# Mutating a nanobody against a cupin domain protein

The target is an (S)-ureidoglycine aminohydrolase cupin domain-containing protein from Achromobacter, possibly a single domain of it.

Target sequence: MPDNNARLIRFNGGPMVDPVPGKPKQPLTGDASFLSVKAFDHQKARAGVWESTAGTFQANNAGYIEFGYIVEGACRLVDPDGTVHALEVGDAFVMPEGYSGRWEVDQAVKKIYFISVTQ

The binder is a nanobody, with binding loops CDR1, CDR2 and CDR3. Both chains are numbered sequentially, without an antibody numbering scheme.

Starting sequence: EVQLVESGGGQVETGGSLRLSCQASGSISSIFHIAWFRQRPGKEREFVATISWSSGSTTYGSSVKGRFTISRDNAKSTVYLQMNSLKPEDTAVYYCYAFRLRRSSWGQGTQVTVSS

Co-folded model of the target and the binder:
């Protein structure tokens, strides 16, 4: 059913959740640091902006599917079989549920994301 | 474009205090947050503190929590970092960072030196 009280949420059109500094849960090399801001936070979905400094770390998408779009910088995502995906500004991607590849960030990367919670 | 200018760095003895300023200009309305980072000798830049431009909410790095305070004066487009109980390991170049969707900006940095 339509909800006439629903309103468009623009990522920079109003208050966003404060930045959350972070570290990879599964670091591999370097000392990557994260800064992320949520534009939307719902029990079944999240959306926002995430950035990382240089480092390598595991992705582990247990319990969710993630769409991402690179807005600044560059990185690689490396699949468990070793396939390398170089990503730069303008590249869109999906990390399916259970994706366990690794991030490789040489300098910095920033993405917008949408996460659908599957569990 | 957003431009950031840091000031207030200098030399201070252990236990002393300094206040850093970060003045923003340009597309101010596009700023989500202003953050301070620092780069200690031989280390990568590390997060120090951040403040939301719109709400004023703050978050601190664990190594500075309880000693440093970030604040803002939106009328002056300025963010401050009050640094108390300074230690030699706080010696670093301190950088202001404007978090935006695109074209985030760094300041040029201001040196803080804490002597024994």
């Amino acid at each position: 059913m339509p909800d006439n009280n629903a309103r468009l949420i623009r990522f920079n059109g109003g208050p966003m959740v404060d930045p959350v500094p972070g570290k990879p849960k599964q670091p591999l090399t370097g000392d990557a640091s994260f800064l992320s801001v949520k534009a939307f936070d719902h029990q079944k979905a999240r959306a926002g902006v995430w950035e990382s400094t240089a480092g390598t770390f595991q992705a582990n998408n247990a319990g969710y599917i993630e769409f991402g779009y690179i807005v600044e910088g560059a990185c690689r995502l490396v699949d468990p079989d070793g396939t390398v995906h170089a990503l730069e500004v303008g590249d869109a991607f999906v990390m399916p549920e259970g994706y366990s590849g690794r991030w490789e960030v040489d300098q910095a990367v920033k993405k917008i994301y949408f996460i659908s919670v599957t569990q | 474009e957003v431009q950031l200018v840091e000031s207030g760095g200098g030399q201070v003895e252990t236990g002393g205090s300094l206040r850093l300023s970060c003045q923003a200009s340009g597309s101010i309305s596009s700023i989500f947050h202003i953050a301070w980072f620092r780069q200690r000798p031989g280390k990568e830049r590390e997060f120090v503190a951040t403040i939301s431009w719109s709400s004023g909410s703050t978050t601190y790095g664990s190594s500075v929590k309880g000693r440093f305070t970030i604040s803002r004066d939106n009328a002056k487009s300025t963010v401050y970092l009050q640094m108390n109980s300074l230690k030699p390991e706080d010696t670093a170049v301190y950088y202001c960072y404007a978090f935006r969707l695109r074209r985030s900006s760094w300041g040029q940095g201001t040196q803080v030196t804490v002597s024994s």

The site combines target strand residues, including L35, V37, V49, E51, E72 and K110, with loop residues such as F11, D18 and P19. All structures and outcomes here are computed, not measured. Every mutation is in the binder, and each mutant is built on the best design so far and compared with it.

1. F99N replaces an aromatic CDR3 residue with a small amide. The starting design has no reliable pose, so F99 has no known partners. The mutant ranks worse and is dropped. It also lacks a reliable pose, leaving no contacts to explain the result.

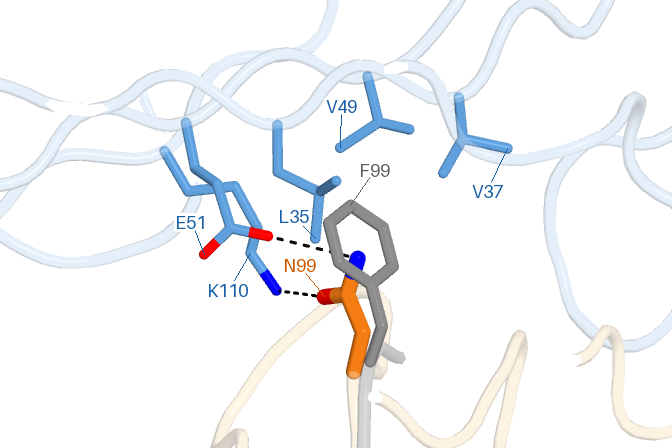
F99N near target L35, V37, V49 and E51, with the old side chain gray, the new one orange and target residues blue. Here and below, any dashes link polar atoms that lie close in one sampled model; some don't hold up in repeat predictions, and the text doesn't count them.

2. T50V+S57Y+Y97N alters two CDR2 residues and one in CDR3, none with established contacts. Predicted binding is reduced, and the starting design stays. The pose remains uncertain, and the three effects cannot be separated.

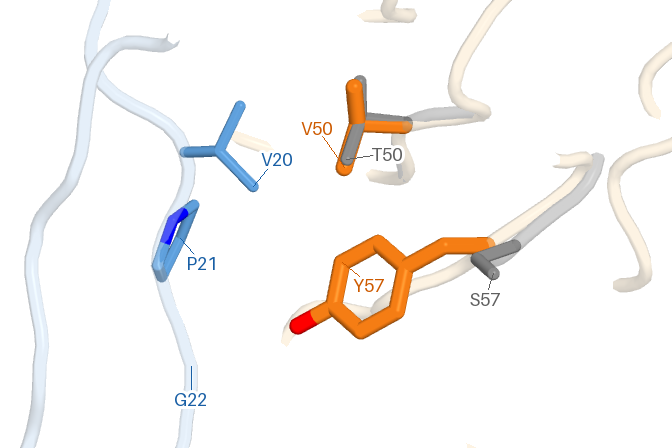
T50V and S57Y near target V20, P21 and G22, with the old binder laid onto the new pose.

3. H33S+S57N shrinks a CDR1 residue and gives CDR2 an amide, again with no earlier contacts to go by. This mutant ranks better and is kept. A defined pose appears: binder S33 lies against target P19, and N57 packs and hydrogen-bonds with target D18. Extra room beside the proline and a donor for the carboxylate could both contribute.

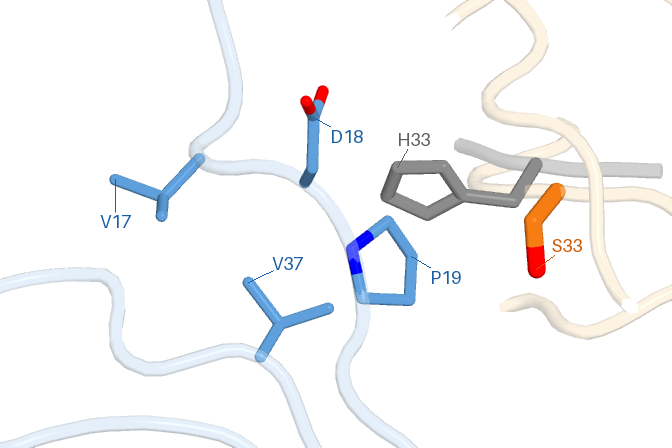
H33S beside target D18, P19 and V37.

4. F99Y adds a hydroxyl to the CDR3 ring that now sits among target P19, L35, S36, V37, V49 and E51. Predicted binding is greatly reduced, so phenylalanine stays. The complex loses its defined pose, probably because this largely nonpolar pocket cannot accommodate the added polar group.

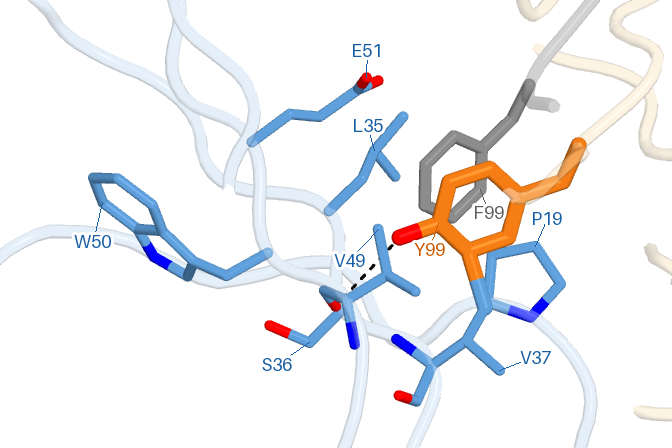
F99Y among target P19, L35, V37, V49 and E51.

5. T59S removes a methyl group from a CDR2 residue resting on target P21. Predicted binding is improved, and the mutation is carried forward. Serine touches the same proline, so the contacts do not explain the gain.

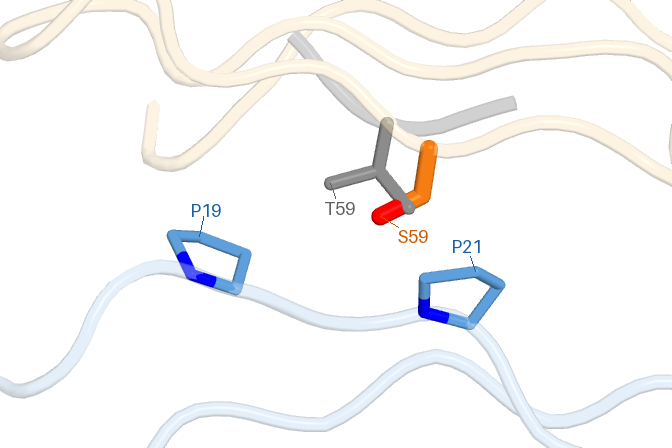
T59S beside target P19 and P21.

6. R103H+S104R changes two CDR3 residues whose backbones hydrogen-bond to target E72; the S104 side chain also bonds to target E72 and K110. The pair ranks far worse and is discarded. Both backbone bonds survive, but R104 only packs against E72 in place of serine's side-chain bonds. That loss may matter, although H103 could share the blame.

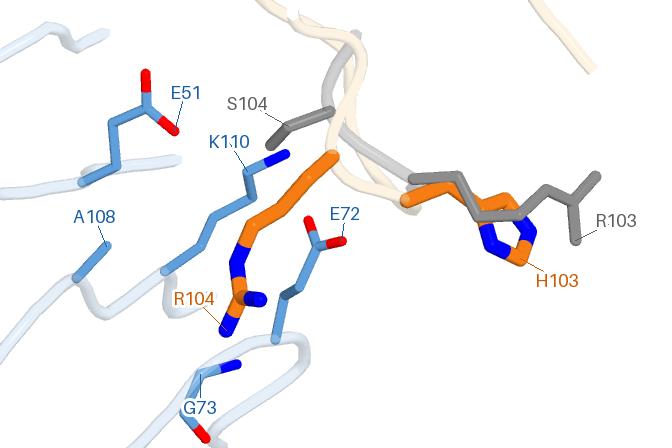
R103H+S104R near target E72 and K110.

7. S55N+R102E+S104K replaces a CDR2 serine bonded to target D18, a CDR3 arginine grazing target N12, E72 and K110, and the serine bonded to E72 and K110. Predicted binding falls sharply, and none is kept. No dependable pose remains. Disturbing two polar anchors while placing an acid near target E72 is a plausible cause.

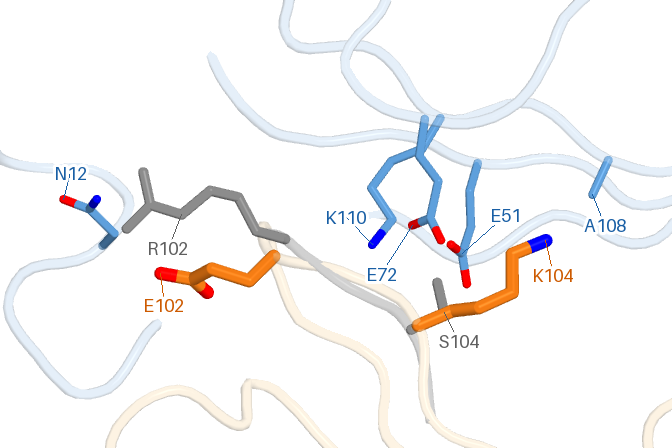
R102E and S104K near target N12, E72 and K110.

8. S52G+N57K+F99M changes two CDR2 hydrogen-bond partners of target D18, along with the pocket phenylalanine. The mutant ranks worse and is set aside. G52 only brushes target P19, and K57 touches D18 without a hydrogen bond. M99 retains target L35, V37, V49 and E51 but loses P19 and S36. Lost bonds and poorer pocket filling may both count.

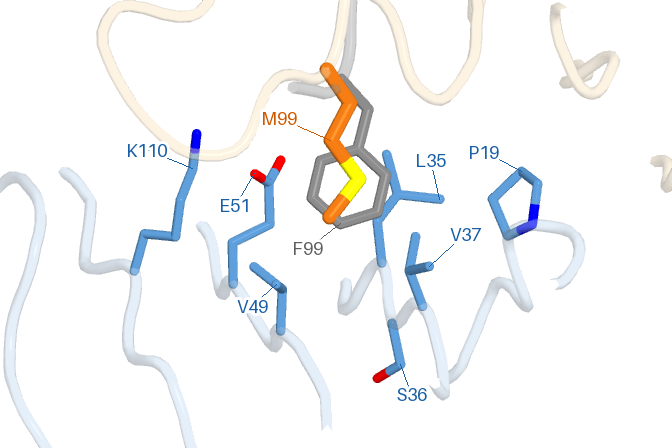
F99M among target P19, L35, S36, V37, V49 and E51.

9. I28T+S52I+N57S alters a CDR1 residue with no steady contact and the same two partners of target D18. Predicted binding is much reduced, so the best design so far stands. The pose becomes uncertain. Isoleucine cannot donate a side-chain hydrogen bond and serine has less reach than asparagine, which may leave D18 unsatisfied.

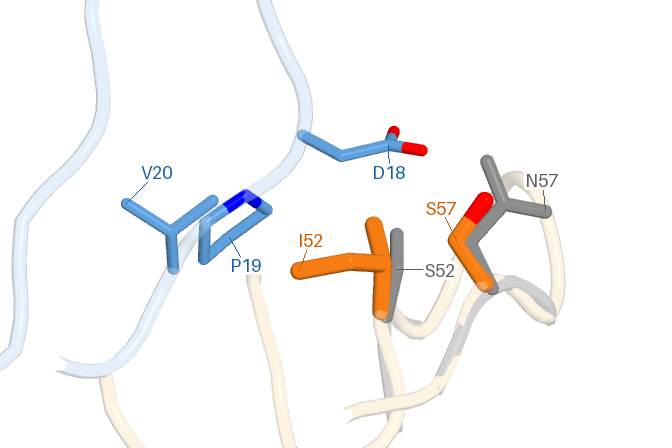
S52I and N57S near target D18, P19 and V20, with the mutant laid onto the earlier design's pose.

10. S54R puts a long, positive side chain at a CDR2 position with no persistent target contact. It ranks better and is retained. R54 lightly touches target G13 and G14, while binder F99 gains contact with target K110. The binder may settle a little differently, but these contacts offer only a weak explanation.

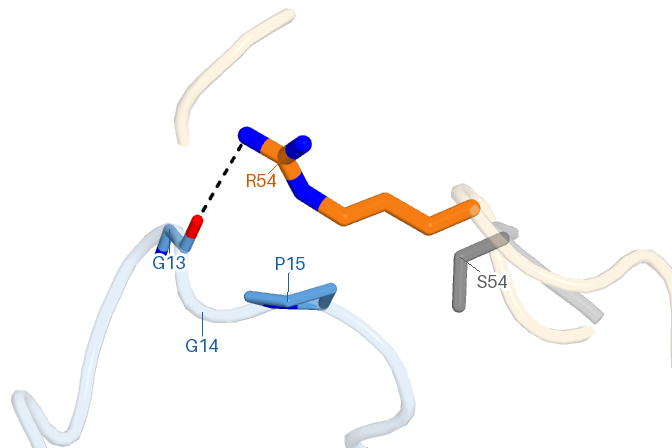
S54R beside target G13, G14 and P15.

11. S52Y+F99E+R102E replaces a partner of target D18, the pocket phenylalanine and the arginine skimming target E72 and K110. The result ranks far worse and is abandoned. No convincing pose is found. Burying a carboxylate among nonpolar residues and beside target E51 is probably costly, though the other mutations may add to the damage.

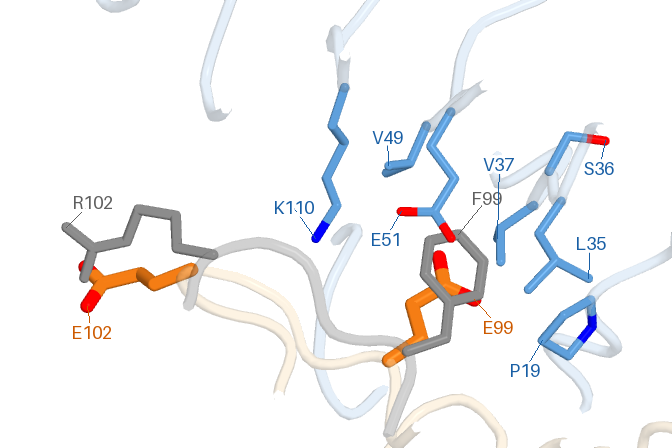
F99E and R102E near target L35, V49, E51 and K110, with the mutant laid onto the earlier design's pose.

12. S30D+F32Y+R103G changes a CDR1 serine without steady contacts, a CDR1 ring lying on target V37 and V49, and a CDR3 arginine whose backbone bonds to target E72. Predicted binding is improved, and all three are adopted. Y32 keeps both valines, adds target M16 and hydrogen-bonds to the backbone of target F11. D30 grazes target G13, and G103 preserves the backbone bond. The tyrosine hydroxyl is an attractive explanation, but it is not tested alone.

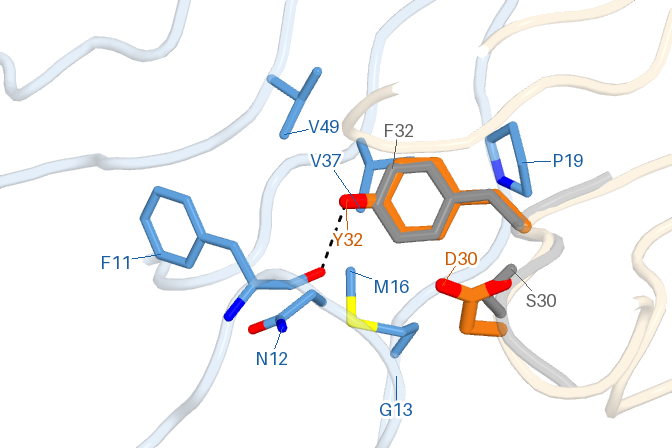
S30D and F32Y near target F11, G13, M16, V37 and V49.

13. S33Y enlarges the CDR1 serine that lies against target P19. This mutant ranks far worse, and serine stays. A defined pose is lost, just as none was found with histidine here, suggesting that there is too little room for a ring.

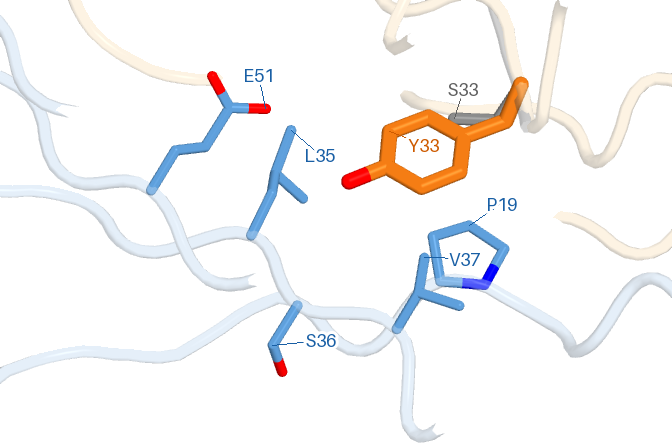
S33Y near target P19, L35, V37 and E51.

14. R54N+F99I exchanges the CDR2 arginine, now just touching target M16, and the phenylalanine in the pocket around target L35, V37 and V49. Predicted binding drops steeply, and neither is kept. The pose is again unreliable. Branched isoleucine may fill the pocket less well than a flat ring, though losing R54 could also contribute.

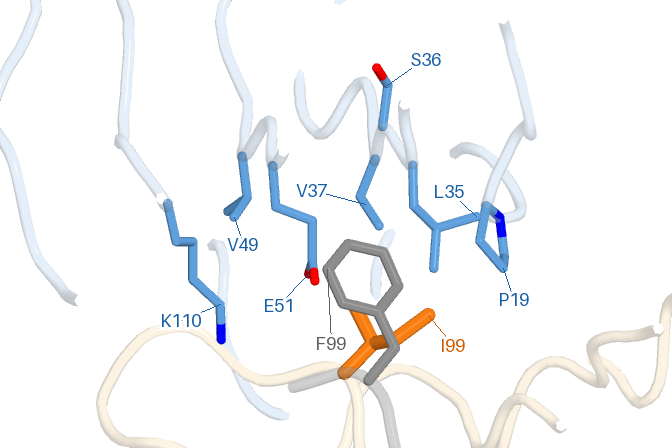
F99I among target P19, L35, V37, V49 and E51.

15. S104G strips the side chain from a CDR3 residue that now hydrogen-bonds to target E72 only through its backbone. It ranks worse and is not retained. G104 keeps that bond, but neighboring G103 loses its own. Consecutive glycines may make the segment too flexible.

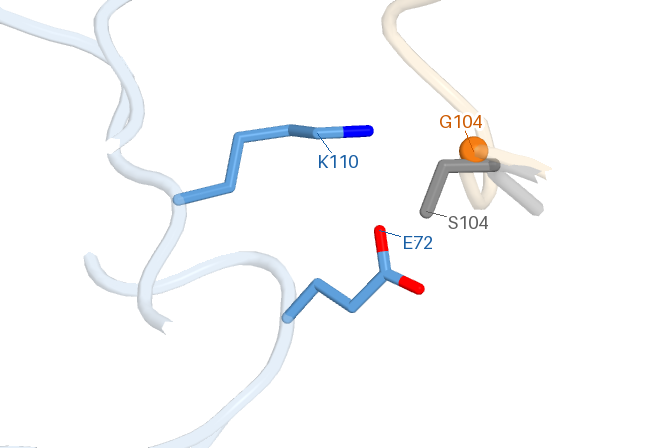
S104G beside target E72 and K110.

16. S59D+L101V changes the CDR2 serine on target P21 and a CDR3 leucine that packs against target F11, N12 and V49 and makes a backbone bond to target K110. Predicted binding is greatly reduced, so both are dropped. The packing partners remain, but the K110 bond disappears. Binder Y32 also loses target V49, framework E44 loses target A54, and framework F47 loses its backbone bond to target S33. A charge against proline or a shorter hydrophobic side chain may shift the whole binder.

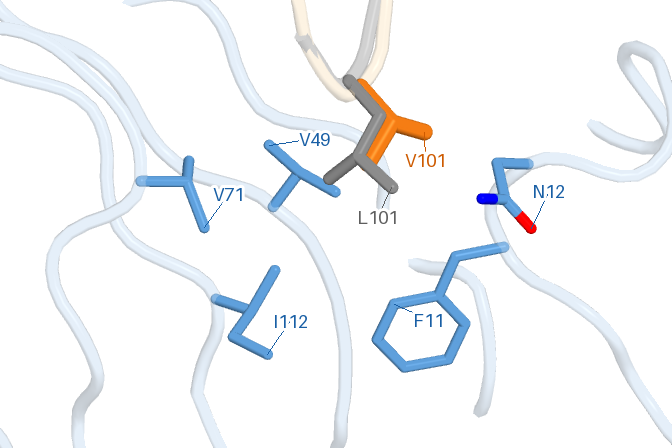
L101V near target F11, N12, V49, V71 and I112.

17. Y97K replaces a CDR3 tyrosine that packs against target L35 and E51 and hydrogen-bonds to E51. The mutant ranks far worse, and tyrosine stays. Lysine still touches L35 and forms a salt bridge with E51, yet binder E44 and F47 lose their contacts with target A54 and S33. Binder G103 switches its bond from target E72 to K110, while Y32 and T50 gain target G14 and P21, respectively. The ring apparently supports the pose in a way that charge pairing cannot replace.

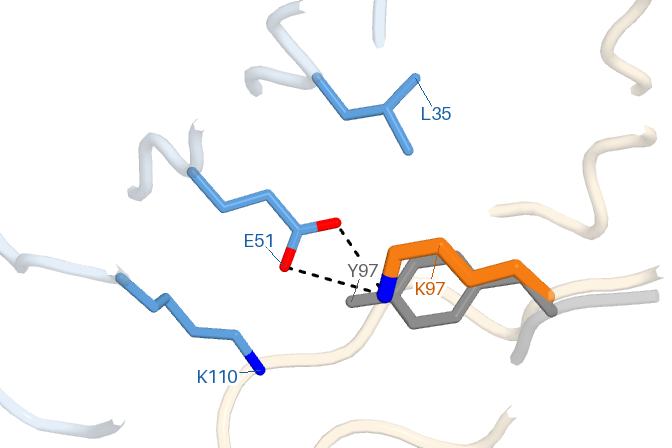
Y97K near target L35, E51 and K110.

18. S104Q lengthens the CDR3 serine whose backbone bonds to target E72. Predicted binding is reduced, and the mutation is left out. Glutamine preserves the bond and adds packing against E72, so the contacts do not account for the decline.

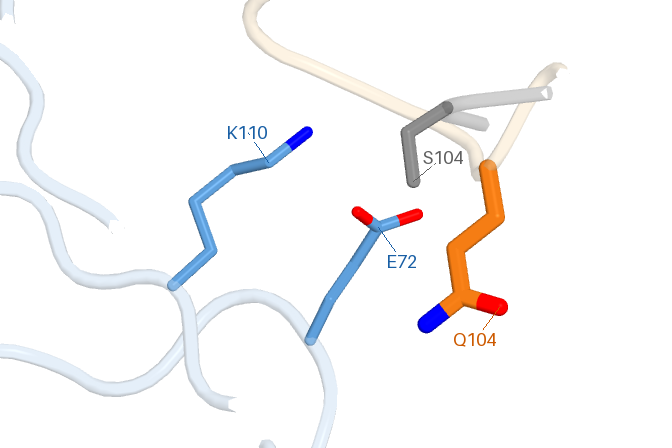
S104Q beside target E72 and K110.

The best design overall is mutant 12, carrying S30D+F32Y+H33S+S54R+S57N+T59S+R103G. It ranks far better than the start and has a confidently predicted interface.

Final sequence: EVQLVESGGGQVETGGSLRLSCQASGSISDIYSIAWFRQRPGKEREFVATISWRSGNTSYGSSVKGRFTISRDNAKSTVYLQMNSLKPEDTAVYYCYAFRLRGSSWGQGTQVTVSS

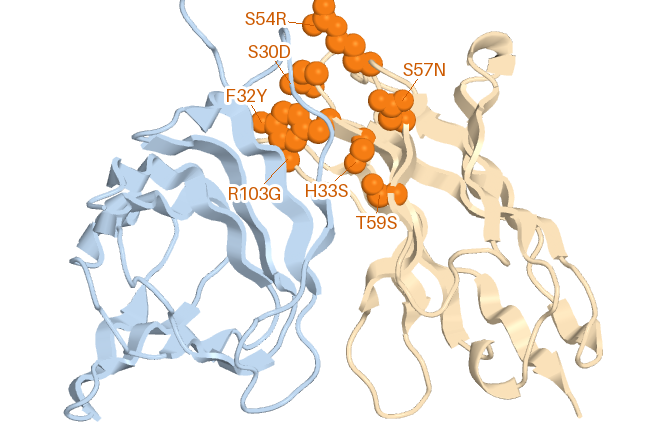
The final complex, with the target pale blue, the binder pale orange and side chains that differ from the start as orange spheres.

The predictions favor a hydrophobic core on the target's strands. Binder position 99 prefers phenylalanine in the pocket around target L35, V37 and V49; every mutant replacing it ranks worse. Binder Y97 supplies a ring and a hydrogen bond to target E51, Y32 reaches the backbone of target F11, and L101 packs against target F11 and V49. Framework F37 and F47 also cover target L35.

Around this core, the modelled interface uses small or polar residues. Binder S52, S55 and N57 hydrogen-bond to target D18, while serines at binder positions 33 and 59 suit target P19 and P21. The CDR3 backbone bonds to target K110 through R100 and L101, and to target E72 through G103 and S104. At the edge, arginine is favored over serine at binder position 54.

The predictions argue against a ring at binder position 33, polar groups at 99, lysine at 97, and either removing or enlarging the side chain at 104. Less certainly, since these mutations come only in combination, they discourage disturbing the partners of target D18, shortening L101, or placing acids at binder positions 59 and 102.